Replacements in an antibody Fv modelled against a Burkholderiaceae glutaredoxin family protein

A tryptophan in a loop of the target, a glutaredoxin family protein from Burkholderiaceae, sits among side chains from both chains of the starting antibody Fv. Beside it lie a cysteine and a short helical stretch bearing histidine and leucine, with charged residues farther out. All structures and outcomes here come from computation, and no binding has been measured.

Target sequence: MKRASGAPFVLYGRAWCHLCEDMRAELEPIAARHGLGVEWIDIDEDPLLEARYNERVPVLMLDGVELCQYRLDVRAVNAALDAREPRGR

Starting Fv: VH: QVQLVQSGAEVKKPGASVKVSCKASGYNFLRYFIHWVRQAPGQRPEWMGWIYPFDGKTKYSQKFQDRVNLTRDTSASTVFMELINLRFEDTAIYYCIRAGAKIPWGQGTLVTVSS VL: EIVLTQSPLSLPVTLGQPASISCRSSQDLVDSNGNTYLNWFQQRPGQSPRRLIYKVSKRDSGVPDRFSGSGSGTDFTLRISRVEAEDIGVYYCMQSLKYPYTFGQGTRLEIK

Here is the predicted structure of the unmutated complex.
Amino acid sequence: MKRASGAPFVLYGRAWCHLCEDMRAELEPIAARHGLGVEWIDIDEDPLLEARYNERVPVLMLDGVELCQYRLDVRAVNAALDAREPRGR
Amino acid sequence: QVQLVQSGAEVKKPGASVKVSCKASGYNFLRYFIHWVRQAPGQRPEWMGWIYPFDGKTKYSQKFQDRVNLTRDTSASTVFMELINLRFEDTAIYYCIRAGAKIPWGQGTLVTVSS
Amino acid sequence: EIVLTQSPLSLPVTLGQPASISCRSSQDLVDSNGNTYLNWFQQRPGQSPRRLIYKVSKRDSGVPDRFSGSGSGTDFTLRISRVEAEDIGVYYCMQSLKYPYTFGQGTRLEIK
């Protein structure tokens, strides 16, 4: 199954969830600096996603690997980005 | 089954306070935001604010922030909305609303402010 | 804050006929991911509101397929393809992009 097109970050959330909006707002500038997209997914639109994530939102994934839930963990995000393509210039 | 059951109707005098309860069941109370909306007779609904029961954090509409206080009792799975310094225009039905699927609403609590 | 303006405010209809309700927003309702946060709520007499449509056109589960939403930019429409007696009530558009969340004035649907 393809990952979300052009969006290696996937953020699972739900409607009227301020924590979800906070995590997205904090993530977007980090993602932009690395040229990466963020896909937002409302788990309540899919019964399988709702069953899997339920009360755990927001949940942040990078390349299918869970990085954090509830609050953005900037250290975990930066570590995952470094490991992903650490071709420093 | 998700249910939000609110406390009964209240009649108050101007200058008094009211505290409406909203008891949640059928889901993990701690992990869903609860929003509050009121609807005065013949008026559009107005958003008042939210509470996150896990940590008790709140956000209020600027219109209400000096008069509204949202709290919770985690052991009773209950949220409370307190509105102080009541005025005649605060006469409304007050609703609690859970975030997430279908955006379920409580049955509403009529608060009447009359002298 | 974002103002929503509905028209008409009163809509008498004949059973079995279509109905359309318009909502105009004072600004677009699009987030950085391209999602549009325009919702439609139904409030039957004596009941609390129920969400029918979210993200412009998506029906909540259990909402009959005679209800549909459409629109873009700042102009949105709720359509009922065949009005039934149970559809009597007030319909509100509502935006959930920015706090404070705001509602339209409502459109009262009644059967002629």
């Amino acid at each position: 199954m393809k990952r979300a097109s052009g969006a290696p970050f996937v953020l699972y959330g739900r409607a009227w969830c301020h924590l979800c909006e906070d995590m997205r707002a904090e993530l977007e500038p980090i993602a932009a600096r690395h040229g990466l997209g963020v896909e937002w997914i409302d788990i309540d639109e899919d019964p399988l996603l709702e069953a899997r994530y339920n009360e755990r939102v927001p949940v942040l994934m990078l390349d299918g690997v869970e990085l954090c839930q509830y609050r953005l963990d900037v250290r975990a995000v930066n570590a995952a980005l470094d490991a992903r393509e650490p071709r420093g210039r | 089954q998700v249910q939000l059951v609110q406390s009964g109707a209240e009649v108050k005098k101007p200058g008094a306070s009211v505290k409406v309860s909203c008891k949640a069941s059928g889901y993990n109370f701690l992990r869903y935001f609860i929003h509050w909306v009121r609807q005065a007779p013949g008026q559009r609904p107005e958003w008042m604010g939210w509470i996150y029961p896990f940590d008790g954090k709140t956000k209020y509409s600027q219109k209400f922030q000096d008069r509204v206080n949202l709290t919770r009792d985690t052991s009773a799975s209950t949220v409370f909305m307190e509105l102080i310094n009541l005025r005649f225009e605060d006469t409304a039905i007050y609703y609690c609303i859970r975030a997430g699927a279908k955006i379920p609403w409580g049955q509403g609590t009529l608060v009447t402010v009359s002298s | 804050e974002i103002v929503l303006t509905q028209s008409p405010l009163s809509l008498p209809v004949t059973l079995g006929q279509p109905a359309s309700i318009s909502c105009r927003s004072s600004q677009d309702l699009v987030d950085s991911n391209g999602n549009t946060y325009l919702n439609w709520f139904q409030q039957r007499p004596g009941q609390s509101p129920r969400r029918l449509i979210y993200k412009v056109s998506k029906r909540d589960s259990g909402v009959p397929d005679r209800f549909s939403g459409s629109g873009s930019g700042t102009d949105f429409t709720l359509r009922i393809s065949r009005v039934e007696a149970e559809d009597i009530g007030v319909y509100y558009c509502m935006q959930s992009l920015k706090y404070p969340y705001t509602f339209g004035q409502g459109t009262r649907l009644e059967i002629k």

Antibody residues carry the prefix HC (heavy chain) or LC (light chain) and are numbered sequentially along each chain. Unprefixed residues, such as that tryptophan, W16, belong to the target. Each round is compared with the reference, the best design up to that point.

Round 1. Replacing R to L at position 31 of the HC, in CDR-H1, ranks far lower. HC R31 lies against E55 and Y70, whereas the leucine variant yields no reliable model of the complex. Arginine's reach and its positive charge near E55 may both matter.

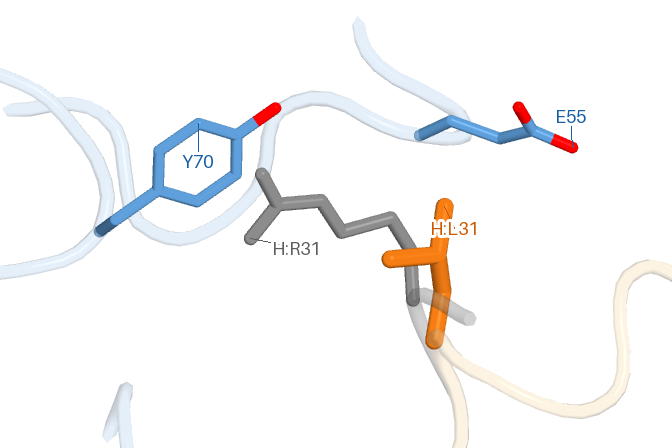
HC R to L at position 31 beside E55 and Y70, with the old side chain gray, the new one orange and target residues blue. In every panel, a dashed line is a polar contact in that particular model; the text follows the consensus of the predictions, so the two can differ.

Round 2. With Y to F at position 101 of the LC, in CDR-L3, the modelled interface deteriorates sharply. LC Y101 rests against W16. Phenylalanine lacks only the hydroxyl, yet the complex can no longer be placed with confidence, which that ring contact alone does not explain.

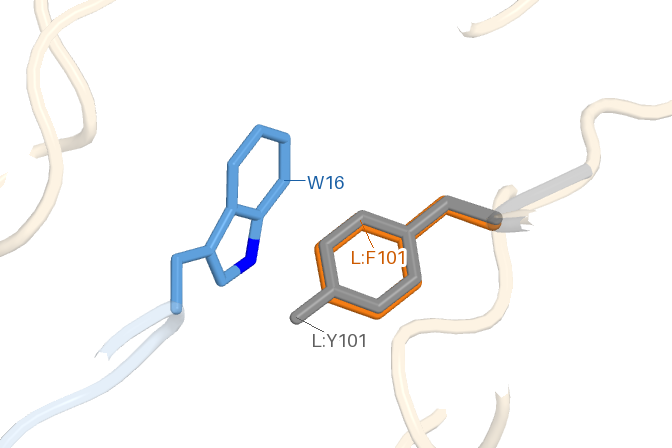
LC Y to F at position 101, shown with W16.

Round 3. Y to L at position 52 of the HC, in CDR-H2, ranks much worse. The tyrosine covers L19, and with leucine the binding arrangement becomes uncertain. Hydrophobic character alone seems insufficient, so the size or flat face of the ring may be needed.

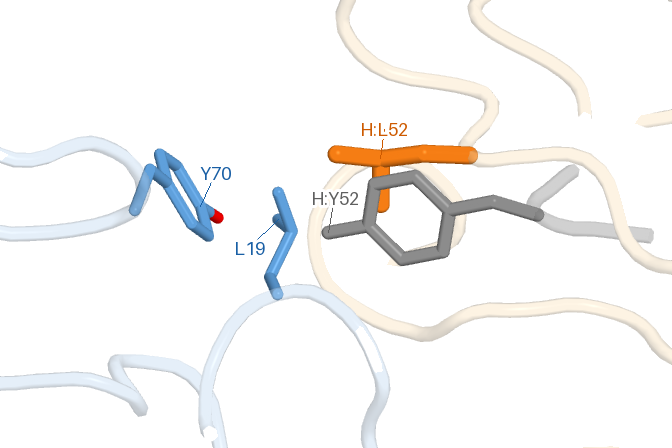
HC Y to L at position 52, shown with L19 and Y70.

Round 4. Predicted affinity falls steeply with G to Q at position 100 of the HC, in CDR-H3. The glycine forms a main-chain hydrogen bond with the backbone of A15, and the variant gives no dependable model. A side chain may crowd this close approach or disturb the loop's conformation.

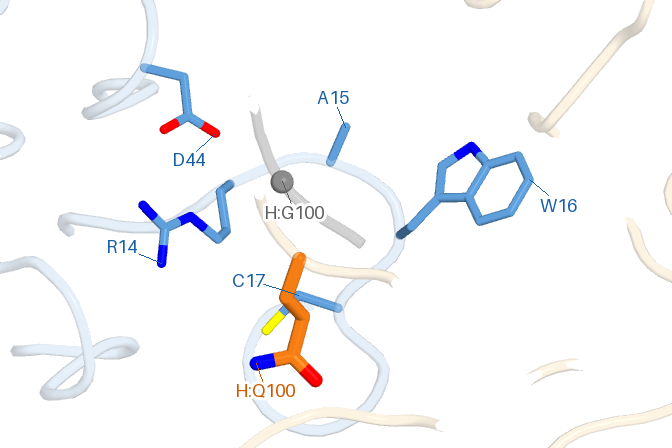
HC G to Q at position 100, shown with R14, A15, W16, C17 and D44.

Round 5. S to D at position 96 of the LC, in CDR-L3, ranks higher. Serine only lies against W16, while aspartate keeps that contact and adds a hydrogen bond, plausibly accepting it from the indole NH. Elsewhere, LC S32 gains a hydrogen bond to R24, LC N33 gains one to the W40 backbone, and LC F41 loses touch with W16. This design becomes the reference.

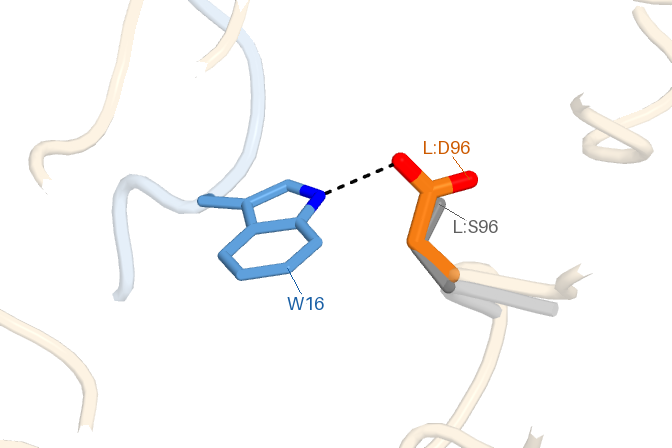
LC S to D at position 96, shown with W16.

Round 6. G to E at position 100 of the HC ranks far below the reference. The glycine's backbone bond to A15 again gives way to an unresolved binding arrangement. Since neutral glutamine fares similarly, bulk or lost backbone freedom is a likelier cause than charge.

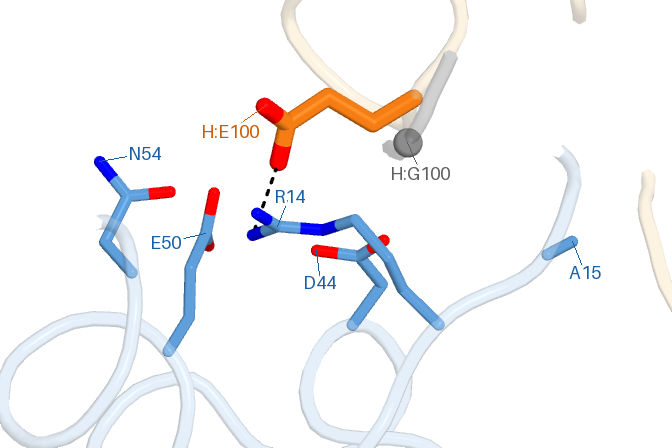
HC G to E at position 100, shown with R14, A15, D44, E50 and N54.

Round 7. The replacement W to Y at position 50 of the HC, in CDR-H2, is expected to reduce affinity. Both rings lie against H18, and tyrosine adds a hydrogen bond to it, while LC Y99 settles against E21. These gains apparently do not make up for the broader surface of tryptophan.

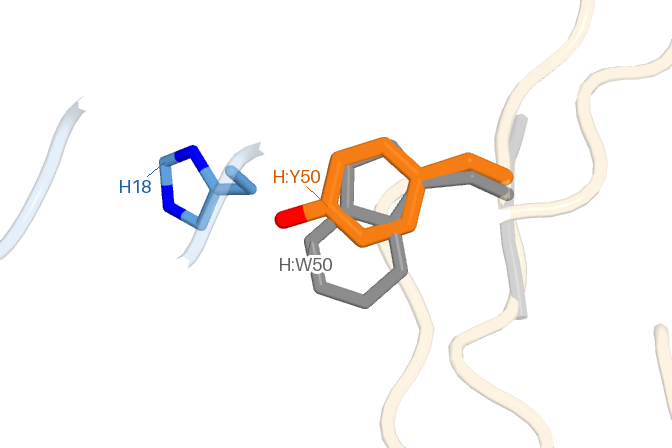
HC W to Y at position 50, shown with H18.

Round 8. Y to H at position 99 of the LC, in CDR-L3, leaves the ranking essentially unchanged. In the reference, the tyrosine donates a hydrogen bond to E21, whereas histidine only grazes H18. A like-charge approach between HC K57 and R71 also disappears. The bond to E21 appears dispensable, and the reference stays.

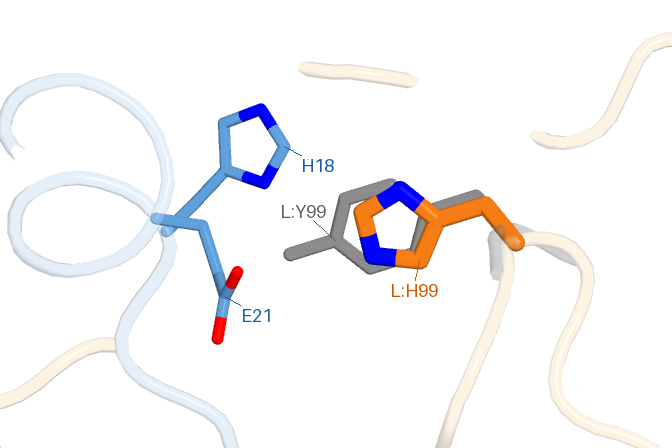
LC Y to H at position 99, shown with H18 and E21.

Round 9. The modelled interface improves greatly with A to N at position 99 of the HC, in CDR-H3. Alanine simply touches W16. Asparagine preserves that contact and forms hydrogen bonds to the backbone of A15 and W16, so its short amide probably helps secure CDR-H3 to the target loop. It joins LC D96 in the new reference.

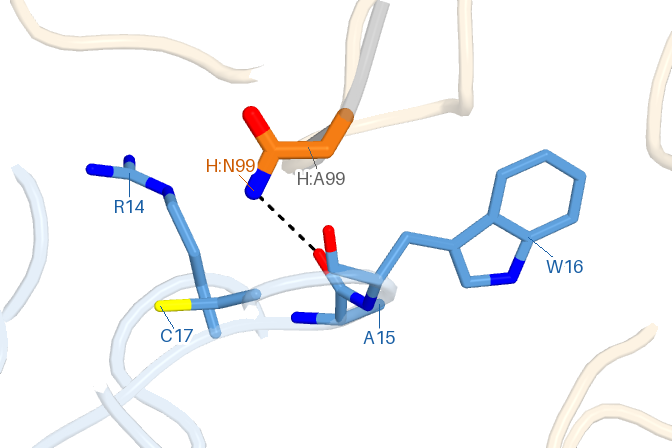
HC A to N at position 99, shown with R14, A15, W16 and C17.

Round 10. Y to G at position 52 of the HC ranks far worse. The contact with L19 is lost and glycine makes no lasting contact of its own, although LC Y99 comes to rest on E21. Together with the leucine result, this suggests that the position needs a large ring.

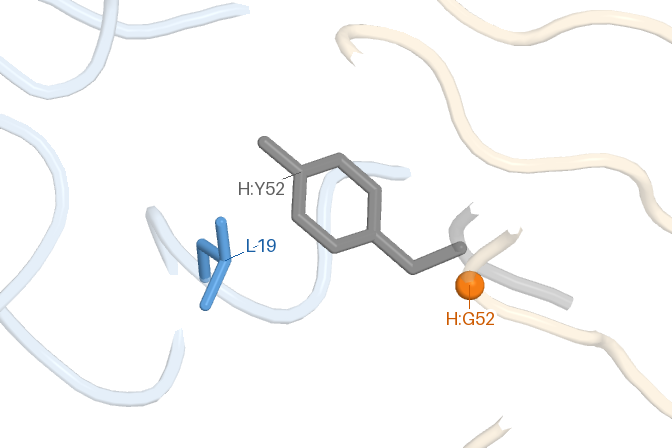
HC Y to G at position 52, shown with L19.

Round 11. Predicted affinity rises with F to D at position 33 of the HC, in CDR-H1. Phenylalanine spans C17, H18 and L19, while aspartate concentrates on H18, hydrogen bonding to its backbone and side chain. A carboxylate plausibly suits this spot at the start of a helix, where backbone NH groups lack partners. HC Y52 gains contact with H18 and LC Y99 with E21, while hydrogen bonds from HC N99 to the W16 backbone and from LC N33 to R24 are lost. The replacement is carried into the reference.

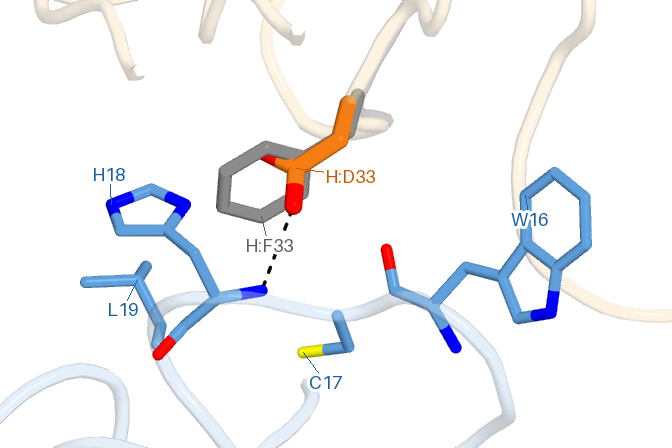
HC F to D at position 33, shown with W16, C17, H18 and L19.

Round 12. Y to P at position 54 of the LC, in the framework, ranks about level with the reference. Tyrosine lies against E45, and proline has no persistent target contact. LC K55 gains a salt bridge with D42 and LC K58 moves against E45, which may compensate, and HC K57 no longer approaches R71. The tyrosine is retained.

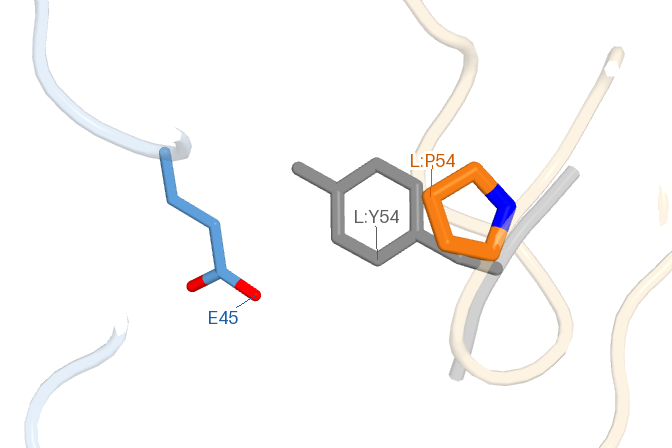
LC Y to P at position 54, shown with E45.

Round 13. Predicted affinity holds steady with K to Q at position 58 of the LC, in CDR-L2. The lysine's salt bridge with E45 disappears, and glutamine finds no stable partner. The bridge between HC D55 and R71 is also lost, suggesting that these outer charge pairs contribute little. The reference stands.

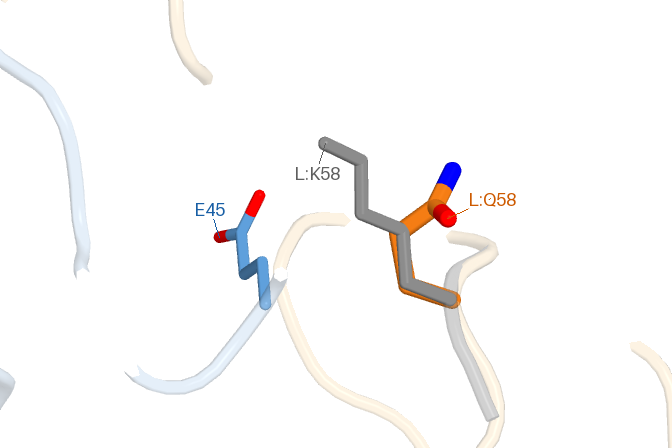
LC K to Q at position 58, shown with E45.

Round 14. Y to R at position 99 of the LC makes no appreciable difference to the ranking. A salt bridge with E21 takes the place of the tyrosine's hydrogen bond and close contact. Charge complementarity here offers no evident advantage, so arginine is not adopted.

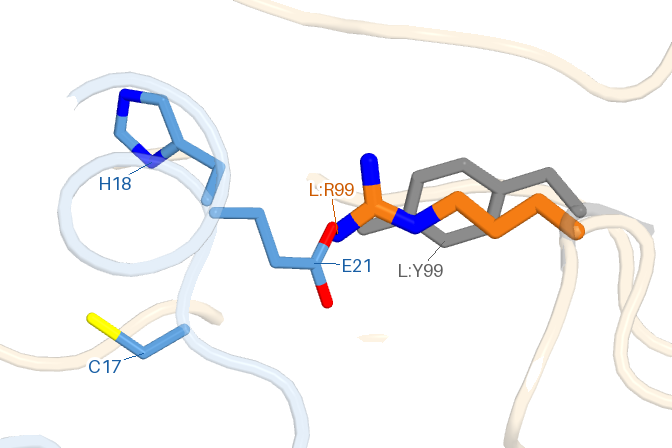
LC Y to R at position 99, shown with C17, H18 and E21.

Round 15. With Y to G at position 99 of the LC, the design again ranks alongside the reference, which is kept. Glycine gives up the interactions with E21, while LC K55 gains close contact with E45. The similar results for histidine, arginine and glycine imply that little depends on this side chain.

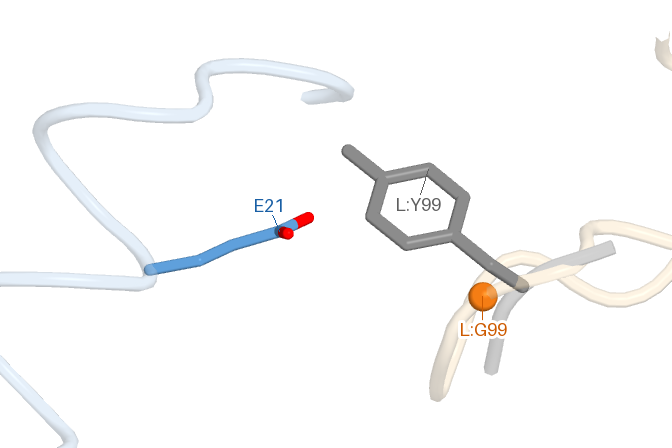
LC Y to G at position 99, shown with E21.

Round 16. A to Y at position 101 of the HC, in CDR-H3, is expected to leave affinity much as it is. Both residues touch D44 and hydrogen bond to it through their own backbone. The ring seems to be accommodated without finding a new partner, and alanine remains.

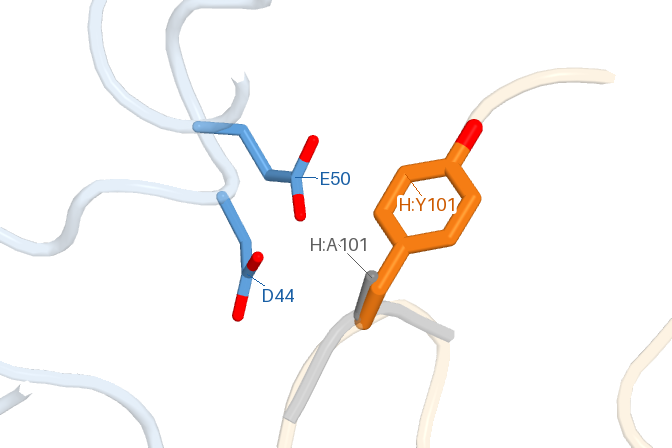
HC A to Y at position 101, shown with D44 and E50.

Round 17. The ranking hardly moves with Y to N at position 54 of the LC. Asparagine hydrogen bonds to E45, where tyrosine only leans against it. As with proline, LC K55 pairs with D42 and LC K58 lies against E45, while HC N28 loses a hydrogen bond to E55. This edge of the interface appears adaptable, and the reference is unchanged.

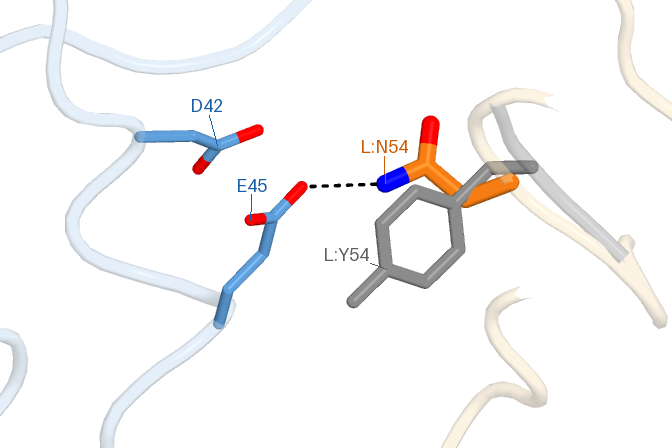
LC Y to N at position 54, shown with D42 and E45.

Round 18. D to E at position 55 of the HC, in CDR-H2, ranks neither better nor worse to any clear degree. Either acid forms a salt bridge with R71, whose flexible side chain can probably absorb the difference in length. Aspartate is kept.

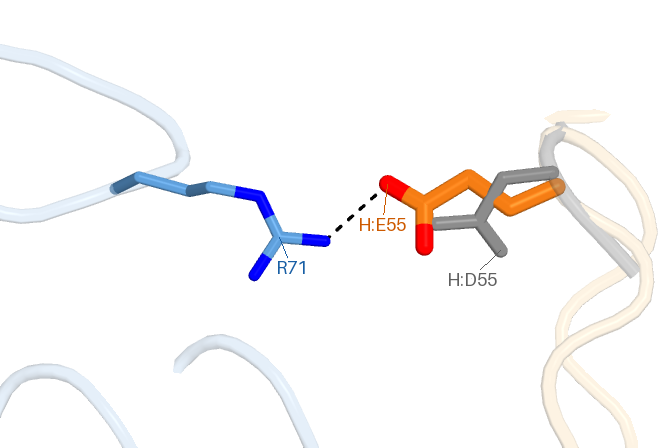
HC D to E at position 55, shown with R71.

The best design overall is the reference from round 11, which combines LC D96, HC N99 and HC D33. It ranks far above the starting Fv, and its interface is predicted with confidence.

Final Fv: VH: QVQLVQSGAEVKKPGASVKVSCKASGYNFLRYDIHWVRQAPGQRPEWMGWIYPFDGKTKYSQKFQDRVNLTRDTSASTVFMELINLRFEDTAIYYCIRNGAKIPWGQGTLVTVSS VL: EIVLTQSPLSLPVTLGQPASISCRSSQDLVDSNGNTYLNWFQQRPGQSPRRLIYKVSKRDSGVPDRFSGSGSGTDFTLRISRVEAEDIGVYYCMQDLKYPYTFGQGTRLEIK

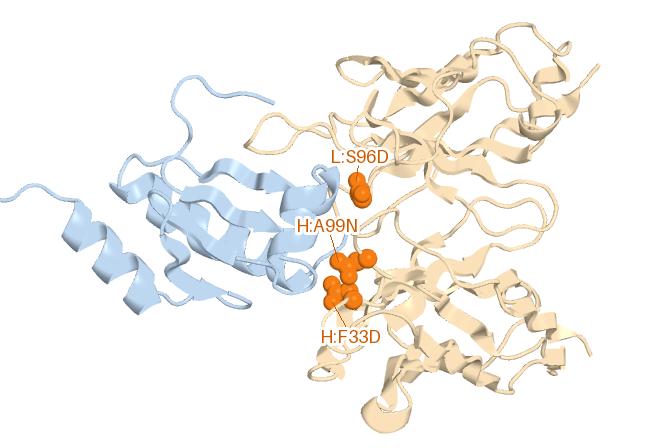
The whole final complex, with the target pale blue, the binder pale orange and side chains that differ from the start as orange spheres.

The predictions favor a binder that grips the target from A15 to L19. Short polar side chains are preferred where they can hydrogen bond directly to this stretch: aspartate at LC 96 for W16, asparagine at HC 99 for the loop backbone, and aspartate at HC 33 for H18. Around them, the models favor tryptophan at HC 50 against H18, tyrosine at HC 52 over L19, tyrosine at LC 101 beside W16, and glycine at HC 100 next to A15. Arginine at HC 31, against E55 and Y70, is the important contact identified outside this stretch.

The changes to avoid, on these predictions, are shrinking the rings at HC 50 and HC 52, removing the hydroxyl of LC Y101, placing a long side chain at HC 100, and exchanging HC R31 for leucine. LC 54, LC 58, LC 99, HC 55 and HC 101 tolerate the replacements tried, but altering their contacts with E45, E21, R71 and D44 brings no predicted gain.